Editing a minibinder against a DNA polymerase III delta N-terminal domain-containing protein

A phenylalanine, flanked by leucines on a helix, sits in the middle of the site considered here. The target is a DNA polymerase III delta N-terminal domain-containing protein from the unclassified Microgenomates group, possibly a single domain of it. The binder has 69 residues and meets it with three helices. All structures and binding outcomes here are computer predictions, with nothing measured.

Target sequence: MTNFLFHGEDQVGSRQFLIEQLDLARKSSQEIRSLDGSKLTARDLESTLATTNLFASETIVIENLFSRLKSKDKESCLKLIYAYSGPKQLCLWEPKEIAKTPLAKLNSSWKITLAKLPTQLFTFLDSLYPGNLSRALTLFHQLLSSFLCSRAS

Starting binder: DEEEEDEEIKEFAKEIGFDESVEEFLEYLIENVGILIEENEEDEEVSARLARVLRILIKLLRYVRENNQ

Structure prediction before any mutation:
């Protein structure tokens, strides 16, 4: 069983990775349950992970857990995640890049995917104004090629 | 000079093409610019520039969709 964490500054990209994984889970007849990681208590998380569904496998989506404000609840939830070895698939989504140190504590069942913004994105956006569009074409083609390449892999 | 801008947008669209990959990329850009506008709400100059970019991208996407039929 593989668990997933999607993070990075490219929120559109990381959200798309999550959607694709959830589409695969639905094709496998899994039930999807979503939790707001920013408000999640350890008790509620432990209960969710321990509950057995006799009729369907489950995928649990948890958003904003690593990126939530520091608290005892955050710390306790992360301990549960680091120790997790149950039958449910976990998909974590984070709105920003998470540091290597907290991620290094995740065991080998986790596939971690970083979604980076294209390096020339802001240069292109700055070039996109009336009277300048013909000059923006080269940057557009470069960004499109990069976008298509990253999706193919 | 909205007419002049619209013609420039149409010319740009012809150069980038009318296929599904262009449409997907424009949607990606529009969504990213929307997030950037929300993140920079307090900076009126930055959000105004981004809003202009968003308007151009939306016009491009609309034209690409109309010609992808």
């Amino acid at each position: 069983m593989t668990n997933f964490l999607f993070h990075g500054e490219d929120q559109v990209g990381s959200r798309q990775f999550l959607i694709e994984q959830l589409d695969l889970a639905r094709k496998s007849s899994q039930e999807i349950r979503s939790l707001d990681g920013s408000k999640l208590t350890a008790r509620d998380l432990e209960s969710t992970l321990a509950t057995t569904n006799l009729f369907a496998s489950e995928t649990i989506v948890i958003e904003n857990l690593f990126s939530r404000l520091k608290s005892k609840d955050k710390e306790s939830c992360l301990k549960l995640i680091y120790a997790y070895s149950g039958p449910k698939q976990l998909c974590l989504w984070e709105p920003k890049e998470i540091a290597k140190t907290p991620l290094a504590k995740l065991n080998s069942s986790w596939k971690i995917t970083l979604a980076k913004l294209p390096t020339q994105l802001f240069t292109f956006l700055d070039s996109l104004y009336p009277g300048n569009l013909s000059r923006a074409l080269t940057l557009f083609h470069q960004l499109l090629s990069s976008f298509l390449c990253s999706r193919a892999s | 000079d909205e007419e002049e801008e619209d013609e420039e947008i149409k010319e740009f669209a012809k150069e980038i093409g009318f296929d599904e990959s262009v449409e997907e990329f424009l949607e990606y850009l529009i969504e990213n610019v929307g997030i950037l506008i929300e993140e920079n709400e307090e900076d009126e100059e930055v959000s105004a520039r981004l809003a202009r970019v968003l308007r151009i991208l939306i016009k491009l996407l609309r034209y690409v969709r109309e010609n992808n039929q």

That phenylalanine is the target's F140. Edited positions always belong to the binder, and residues numbered above 100 to the target. Each round edits the template, meaning the best design so far, and is compared with it.

Round 1. The edits are I to S at position 16 in helix 1 and E to F at position 31 in helix 2, whose original residues rest on F140 and target V12, respectively. The pair is predicted to diminish binding. S16 still meets F140 and F31 reaches target Q11 and V12, but binder N32 and V53 lose their packing. Serine may cover the aromatic ring too thinly, though either edit could be responsible.

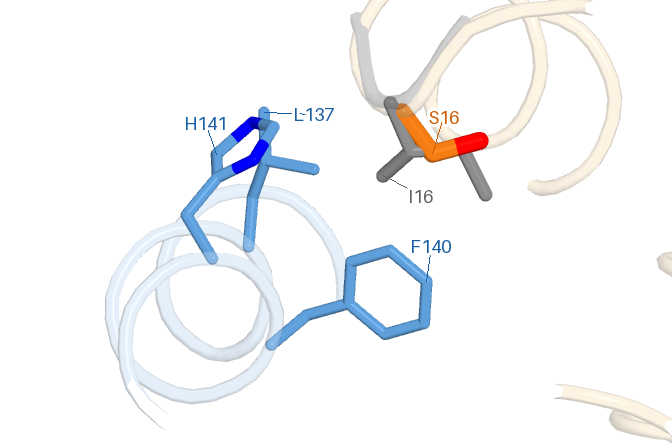
I to S at position 16 near L137, F140 and H141, with the old side chain gray, the new one orange and target residues blue. Dashes in these pictures mark polar contacts in a single prediction; some don't hold up in repeat predictions, and the text doesn't count them.

Round 2. Helix 2 takes F to L at position 25, which lies against F140, L143, L144 and F147, and V to I at position 33, which touches L125. Predicted binding is essentially unchanged, and the template stays. Both replacements keep their partners, suggesting that these greasy surfaces accept similar hydrophobic side chains.

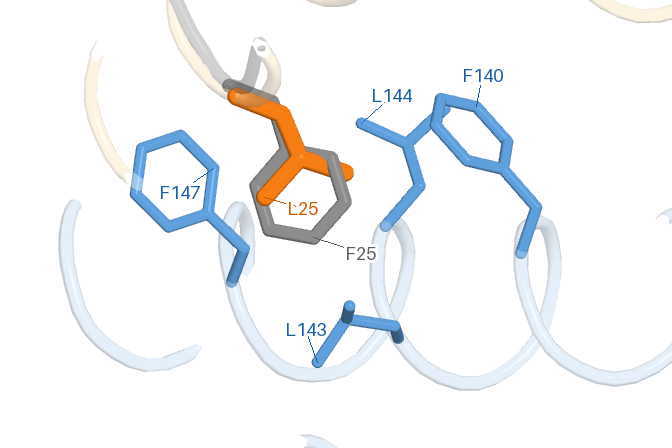
F to L at position 25, with F140, L143, L144 and F147.

Round 3. F to I at position 12 is paired with E to F at position 31. Binder F12, in helix 1, spans L133, A136, L137 and F140, while E31 touches target V12. A large loss is predicted, and no reliable bound arrangement emerges. Branched isoleucine may fit poorly where the flat ring lay, but the edit at position 31 also featured in the previous loss.

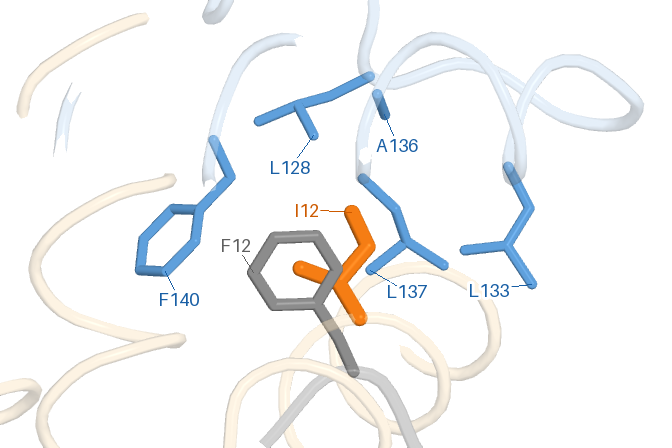
F to I at position 12, with L128, L133, A136, L137 and F140.

Round 4. E to I at position 5 alters a helix 1 contact with P130, and L to V at position 36 a helix 2 contact with F122. The result is a predicted loss. Both contacts survive, but binder E8 gives up hydrogen bonds to the backbone of N132 and L133. A shift along that loop, or valine's shorter reach, may account for it.

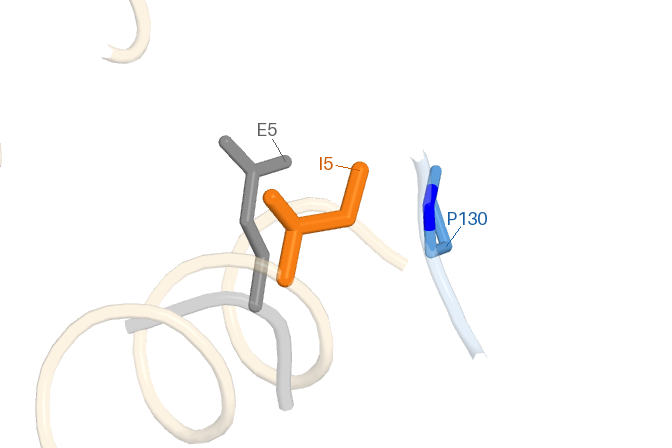
E to I at position 5, beside P130.

Round 5. The edits are E to N at position 5, next to P130, and I to M at position 16, next to F140. Predicted binding holds level, so neither is adopted. N5 makes no lasting contact, while M16 stays on F140. The contact from position 5 seems dispensable, and methionine looks a fair hydrophobic substitute.

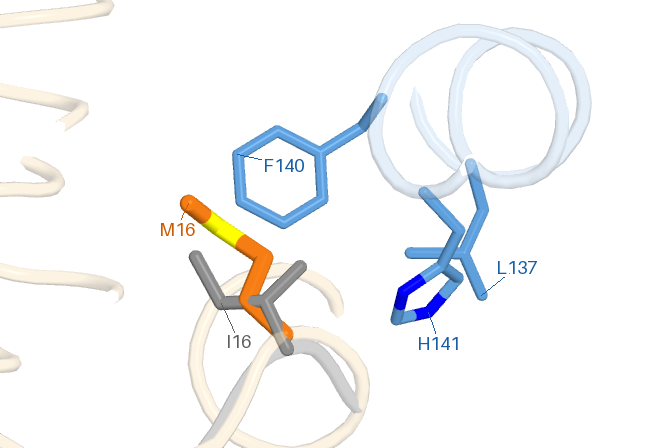
I to M at position 16, with L137, F140 and H141.

Round 6. Helix 1 receives E to P at position 15 and I to N at position 16, where the old residues lean on L137 and F140, respectively. Together they are predicted to diminish binding sharply. P15 only grazes L137 and H141; N16 meets F140 and hydrogen-bonds to H141. Proline probably disturbs the helix, and asparagine, like serine, brings a polar group to an oily surface.

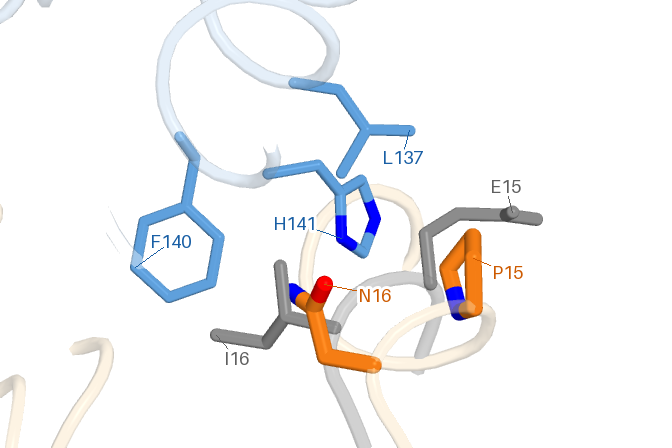
E to P at position 15 and I to N at position 16, with L137, F140 and H141.

Round 7. F to Y at position 12 adds a hydroxyl to the ring covering the L133 to F140 patch, and I to A at position 56 trims a helix 3 residue touching L128, Y129, P130 and L133. A loss is predicted. Y12 hydrogen-bonds to the backbone of A136 but leaves F140, and A56 has no stable partner. The new bond apparently cannot repay the missing packing.

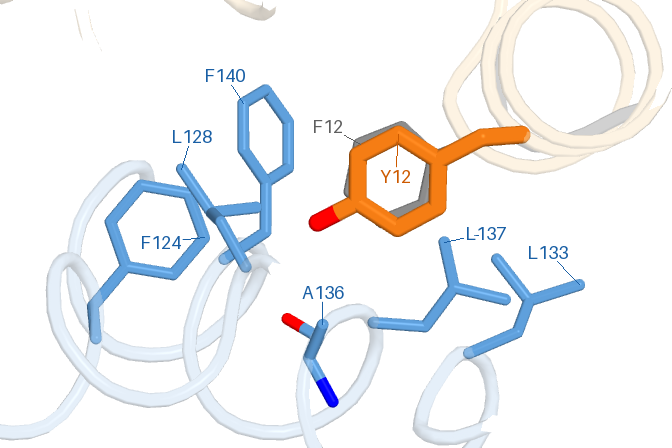
F to Y at position 12, with F124, L128, L133, A136, L137 and F140.

Round 8. F to R at position 12, facing that same patch, comes with E to Q at position 31, facing target V12. Predicted binding falls steeply, and the binder has no dependable placement. Burying a charge among hydrophobic residues is the likeliest cause, although the two edits are not separated.

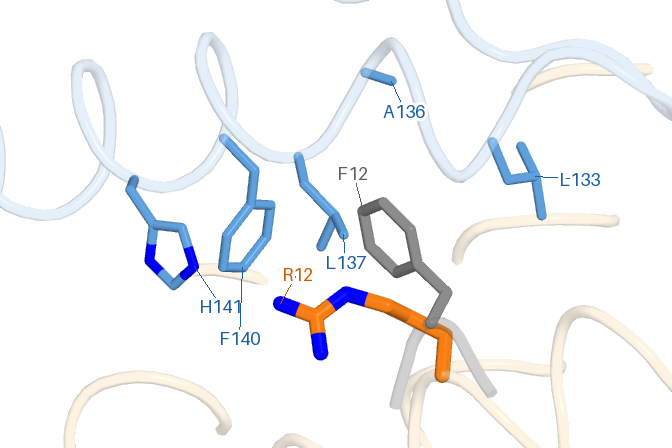
F to R at position 12, laid onto the earlier design's pose, with L133, A136, L137 and F140.

Round 9. Helix 2 takes E to G at position 24, which forms a salt bridge with R151, and L to K at position 29, which just brushes L121, F124 and F140. The predicted loss is large, leaving the binding geometry uncertain. Glycine removes the ion pair and may loosen the helix, while lysine would put a charge beside nonpolar residues.

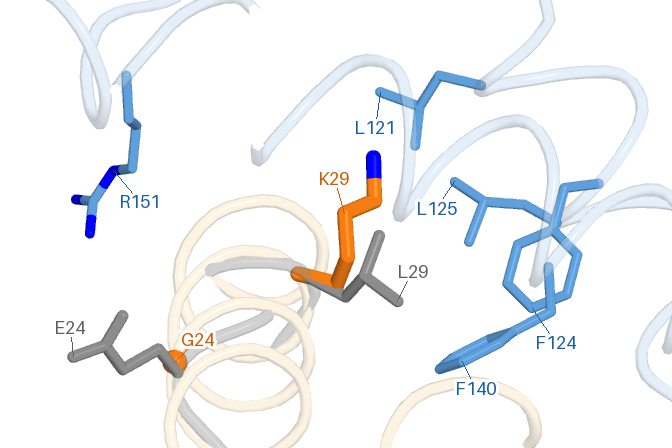
E to G at position 24 and L to K at position 29, laid onto the earlier design's pose, with L121, F124, F140 and R151.

Round 10. F to Y at position 12 is now combined with E to Y at position 31, altering the contacts with the L133 to F140 patch and target V12. This is predicted to diminish binding greatly. Y12 retains only L137, bonding to its backbone, and Y31 moves to target Q11. Binder E39 also comes near the like-charged target E9. Tyrosine's need for a hydrogen-bond partner may draw it out of the patch.

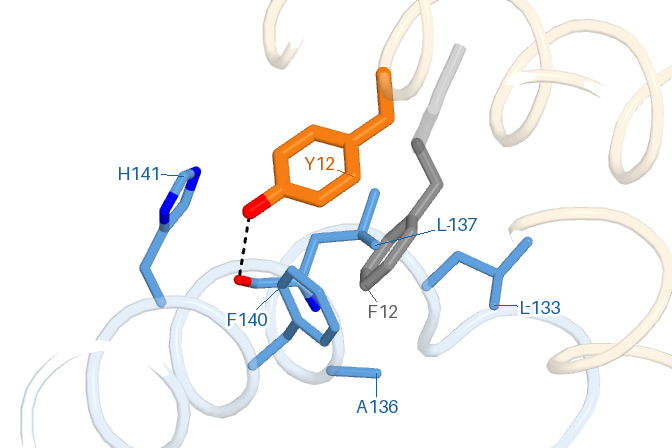
F to Y at position 12, with L133, A136, L137, F140 and H141.

Round 11. The edits are E to A at position 8 and F to V at position 12. Binder E8 hydrogen-bonds to the backbone of G131, N132 and L133, next to the patch under binder F12. The prediction is a loss. A8 settles on L128 and Y129, and the new valine on L128 and L133. Helix 1 appears to slide, with side chains too small to cover the original surface.

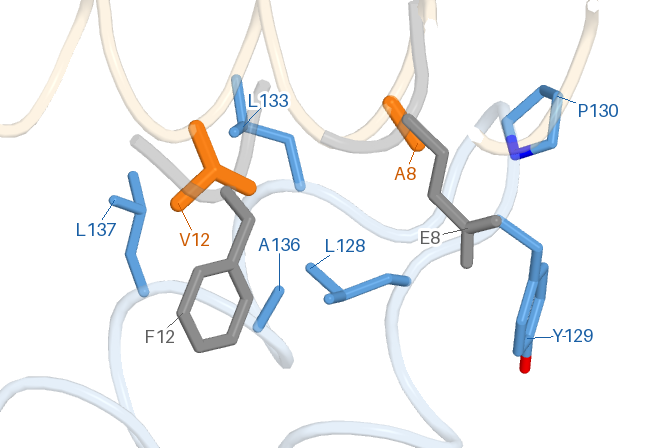
E to A at position 8 and F to V at position 12, the old binder laid onto the new pose, with L128, Y129, L133 and L137.

Round 12. Y to H at position 28 accompanies V to M at position 53. In helix 2, Y28 hydrogen-bonds to target D10 and lies against target V12 and F147; in helix 3, V53 touches L125. Predicted binding declines. H28 keeps these partners and M53 adds D126, while binder E8 loses part of its hold on the loop. The contacts offer no clear explanation.

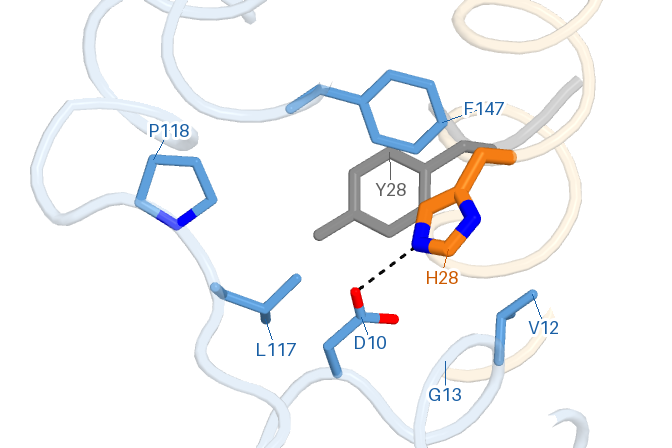
Y to H at position 28, with target D10, V12, P118 and F147.

Round 13. L to M at position 36 changes the residue on F122, and L to R at position 50 changes a helix 3 residue with no regular target contact. The pair is predicted to boost binding and becomes the template. M36 reaches both F122 and L125, R50 forms a salt bridge with D126, and binder E39 gains a hydrogen bond to target Q11. Pairing with the acid and extending the hydrophobic cover could both contribute.

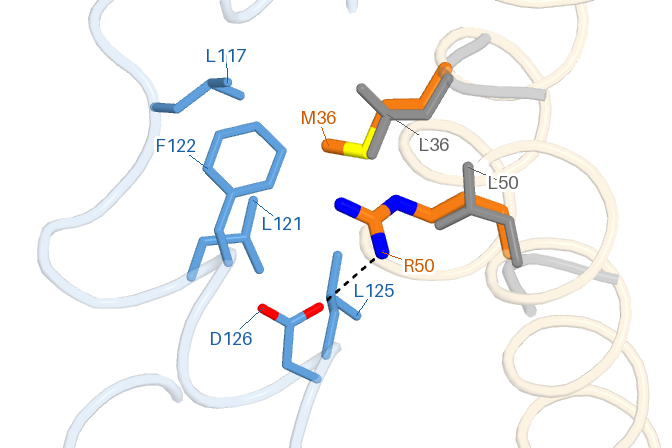
L to M at position 36 and L to R at position 50, with F122, L125 and D126.

Round 14. Helix 2 takes E to D at position 31, on target V12, and E to T at position 39, hydrogen-bonded to target Q11. No real change is predicted, and the template stands. D31 keeps its contact while T39 has none that persists, so the bond to Q11 probably adds little.

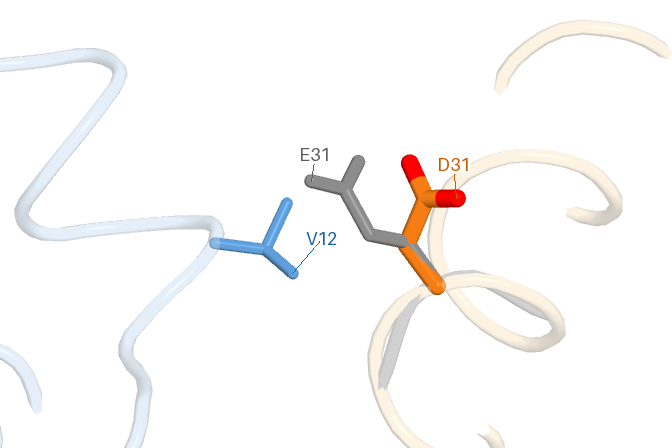
E to D at position 31, beside target V12.

Round 15. I to V at position 35 shortens a helix 2 residue resting on target Q11, and R to K at position 50 changes the partner of D126. A predicted loss follows. V35 merely skims target V12, while K50 preserves the salt bridge. Either the lost packing matters or lysine is a poorer partner than arginine, with its broad charged tip.

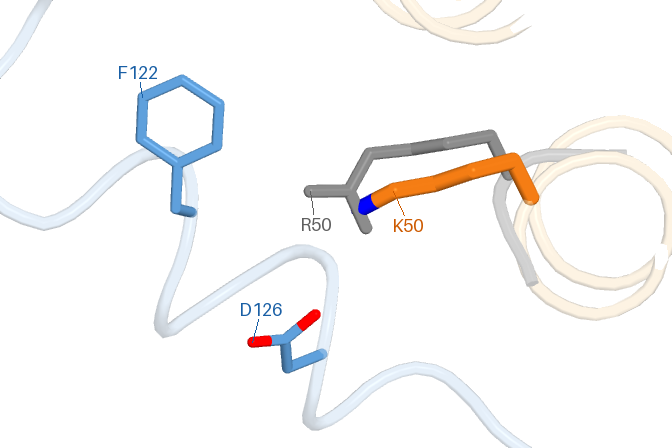
R to K at position 50, with F122 and D126.

Round 16. The edits are E to F at position 8, which bonds to the backbone from G131 to L133, and V to A at position 64, a helix 3 site without steady target contact. They give a predicted gain and are carried forward. F8 lies across L128, Y129, P130 and L133, binder F12 adds F124, and binder R52 hydrogen-bonds to the backbone of L128. Aromatic cover seems to outweigh the surrendered bonds, though A64, still off the interface, could help indirectly.

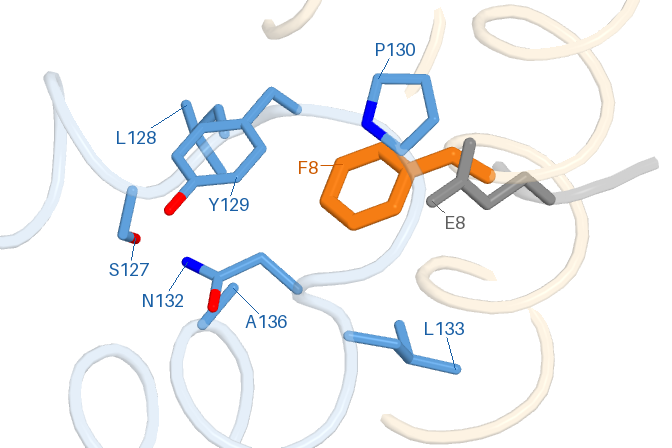
E to F at position 8, with L128, Y129, P130 and L133.

Round 17. F to L at position 12 joins F to L at position 25. The first ring now covers F124, L128, L133, A136, L137 and F140, and the second F140, L143, L144 and F147. The edits are predicted to diminish binding. L25 keeps its partners, but L12 lets go of F124, L128 and F140. Since L25 was tolerated in round 2, leucine's shorter reach at position 12 is the likelier cause.

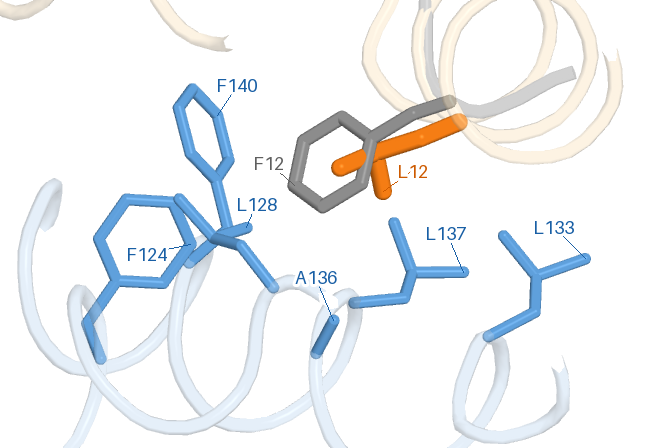
F to L at position 12, with F124, L128, L133, A136, L137 and F140.

Round 18. Helix 1 takes F to M at position 12, over that broad patch, and E to L at position 15, on L137. Predicted binding is about even, so the template remains. M12 retains all the ring's partners, and L15 touches L133 as well as L137. Long, flexible methionine seems able to fill the space, though L15 may offset a small cost.

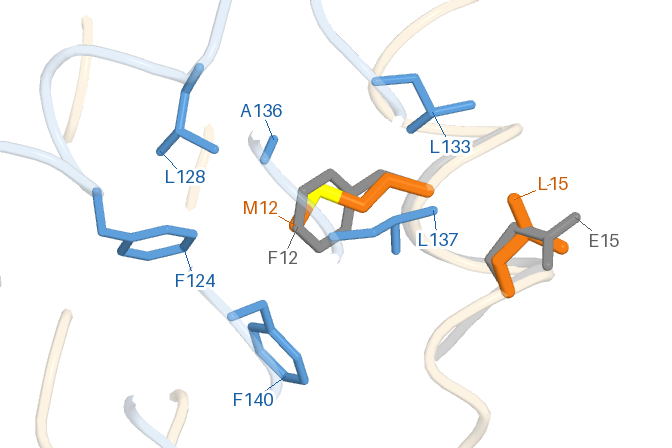
F to M at position 12 and E to L at position 15, with F124, L133, L137 and F140.

Round 19. F to Y at position 25, on F140, L143, L144 and F147, is paired with E to I at position 39, bonded to target Q11. The outcome is a predicted loss. Y25 keeps the same neighbors, and I39 hardly reaches Q11. Losing that bond was tolerated in round 14, so a hydroxyl in hydrophobic surroundings is the more plausible culprit.

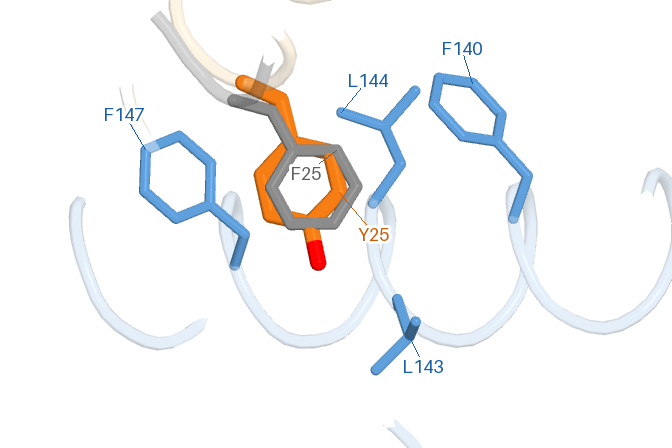
F to Y at position 25, with F140, L143, L144 and F147.

The best design overall comes from round 16, carrying F8, M36, R50 and A64. It is predicted to bind better than the start, with a confidently modelled interface.

Final binder: DEEEEDEFIKEFAKEIGFDESVEEFLEYLIENVGIMIEENEEDEEVSARRARVLRILIKLLRYARENNQ

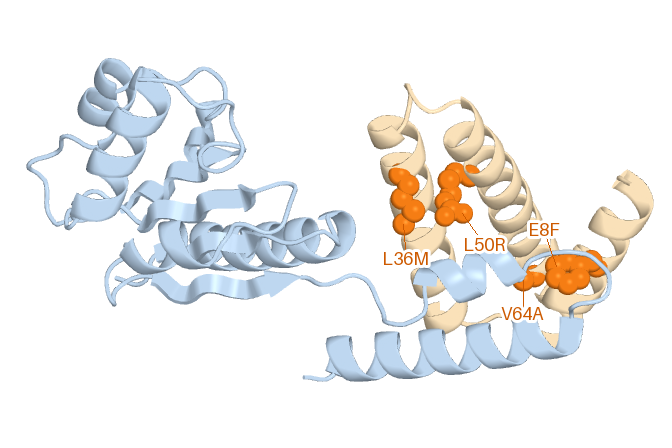
The final complex, with the target pale blue, the binder pale orange and side chains that differ from the start as orange spheres.

The predictions favor broad hydrophobic cover of the target surface from F124 to F147. Binder position 12 appears to need a long nonpolar side chain, phenylalanine or perhaps methionine, that reaches F140. Position 8 suits an aromatic ring over the L128 to P130 loop. Position 25 accepts phenylalanine or leucine, position 16 isoleucine or methionine, and position 33 valine or isoleucine. Around this core, the favored design has methionine at 36 on F122, arginine at 50 paired with D126, tyrosine at 28 bonded to target D10, and isoleucines at 35 and 56. Positions 5 and 39 seem to contribute little directly.

The predictions disfavor smaller or branched residues at position 12, polar or charged groups at 12, 16, 25 and 29, aromatic rings at 31, and proline or glycine within the contacting helices. Because every edit came with a partner, these preferences remain inferences.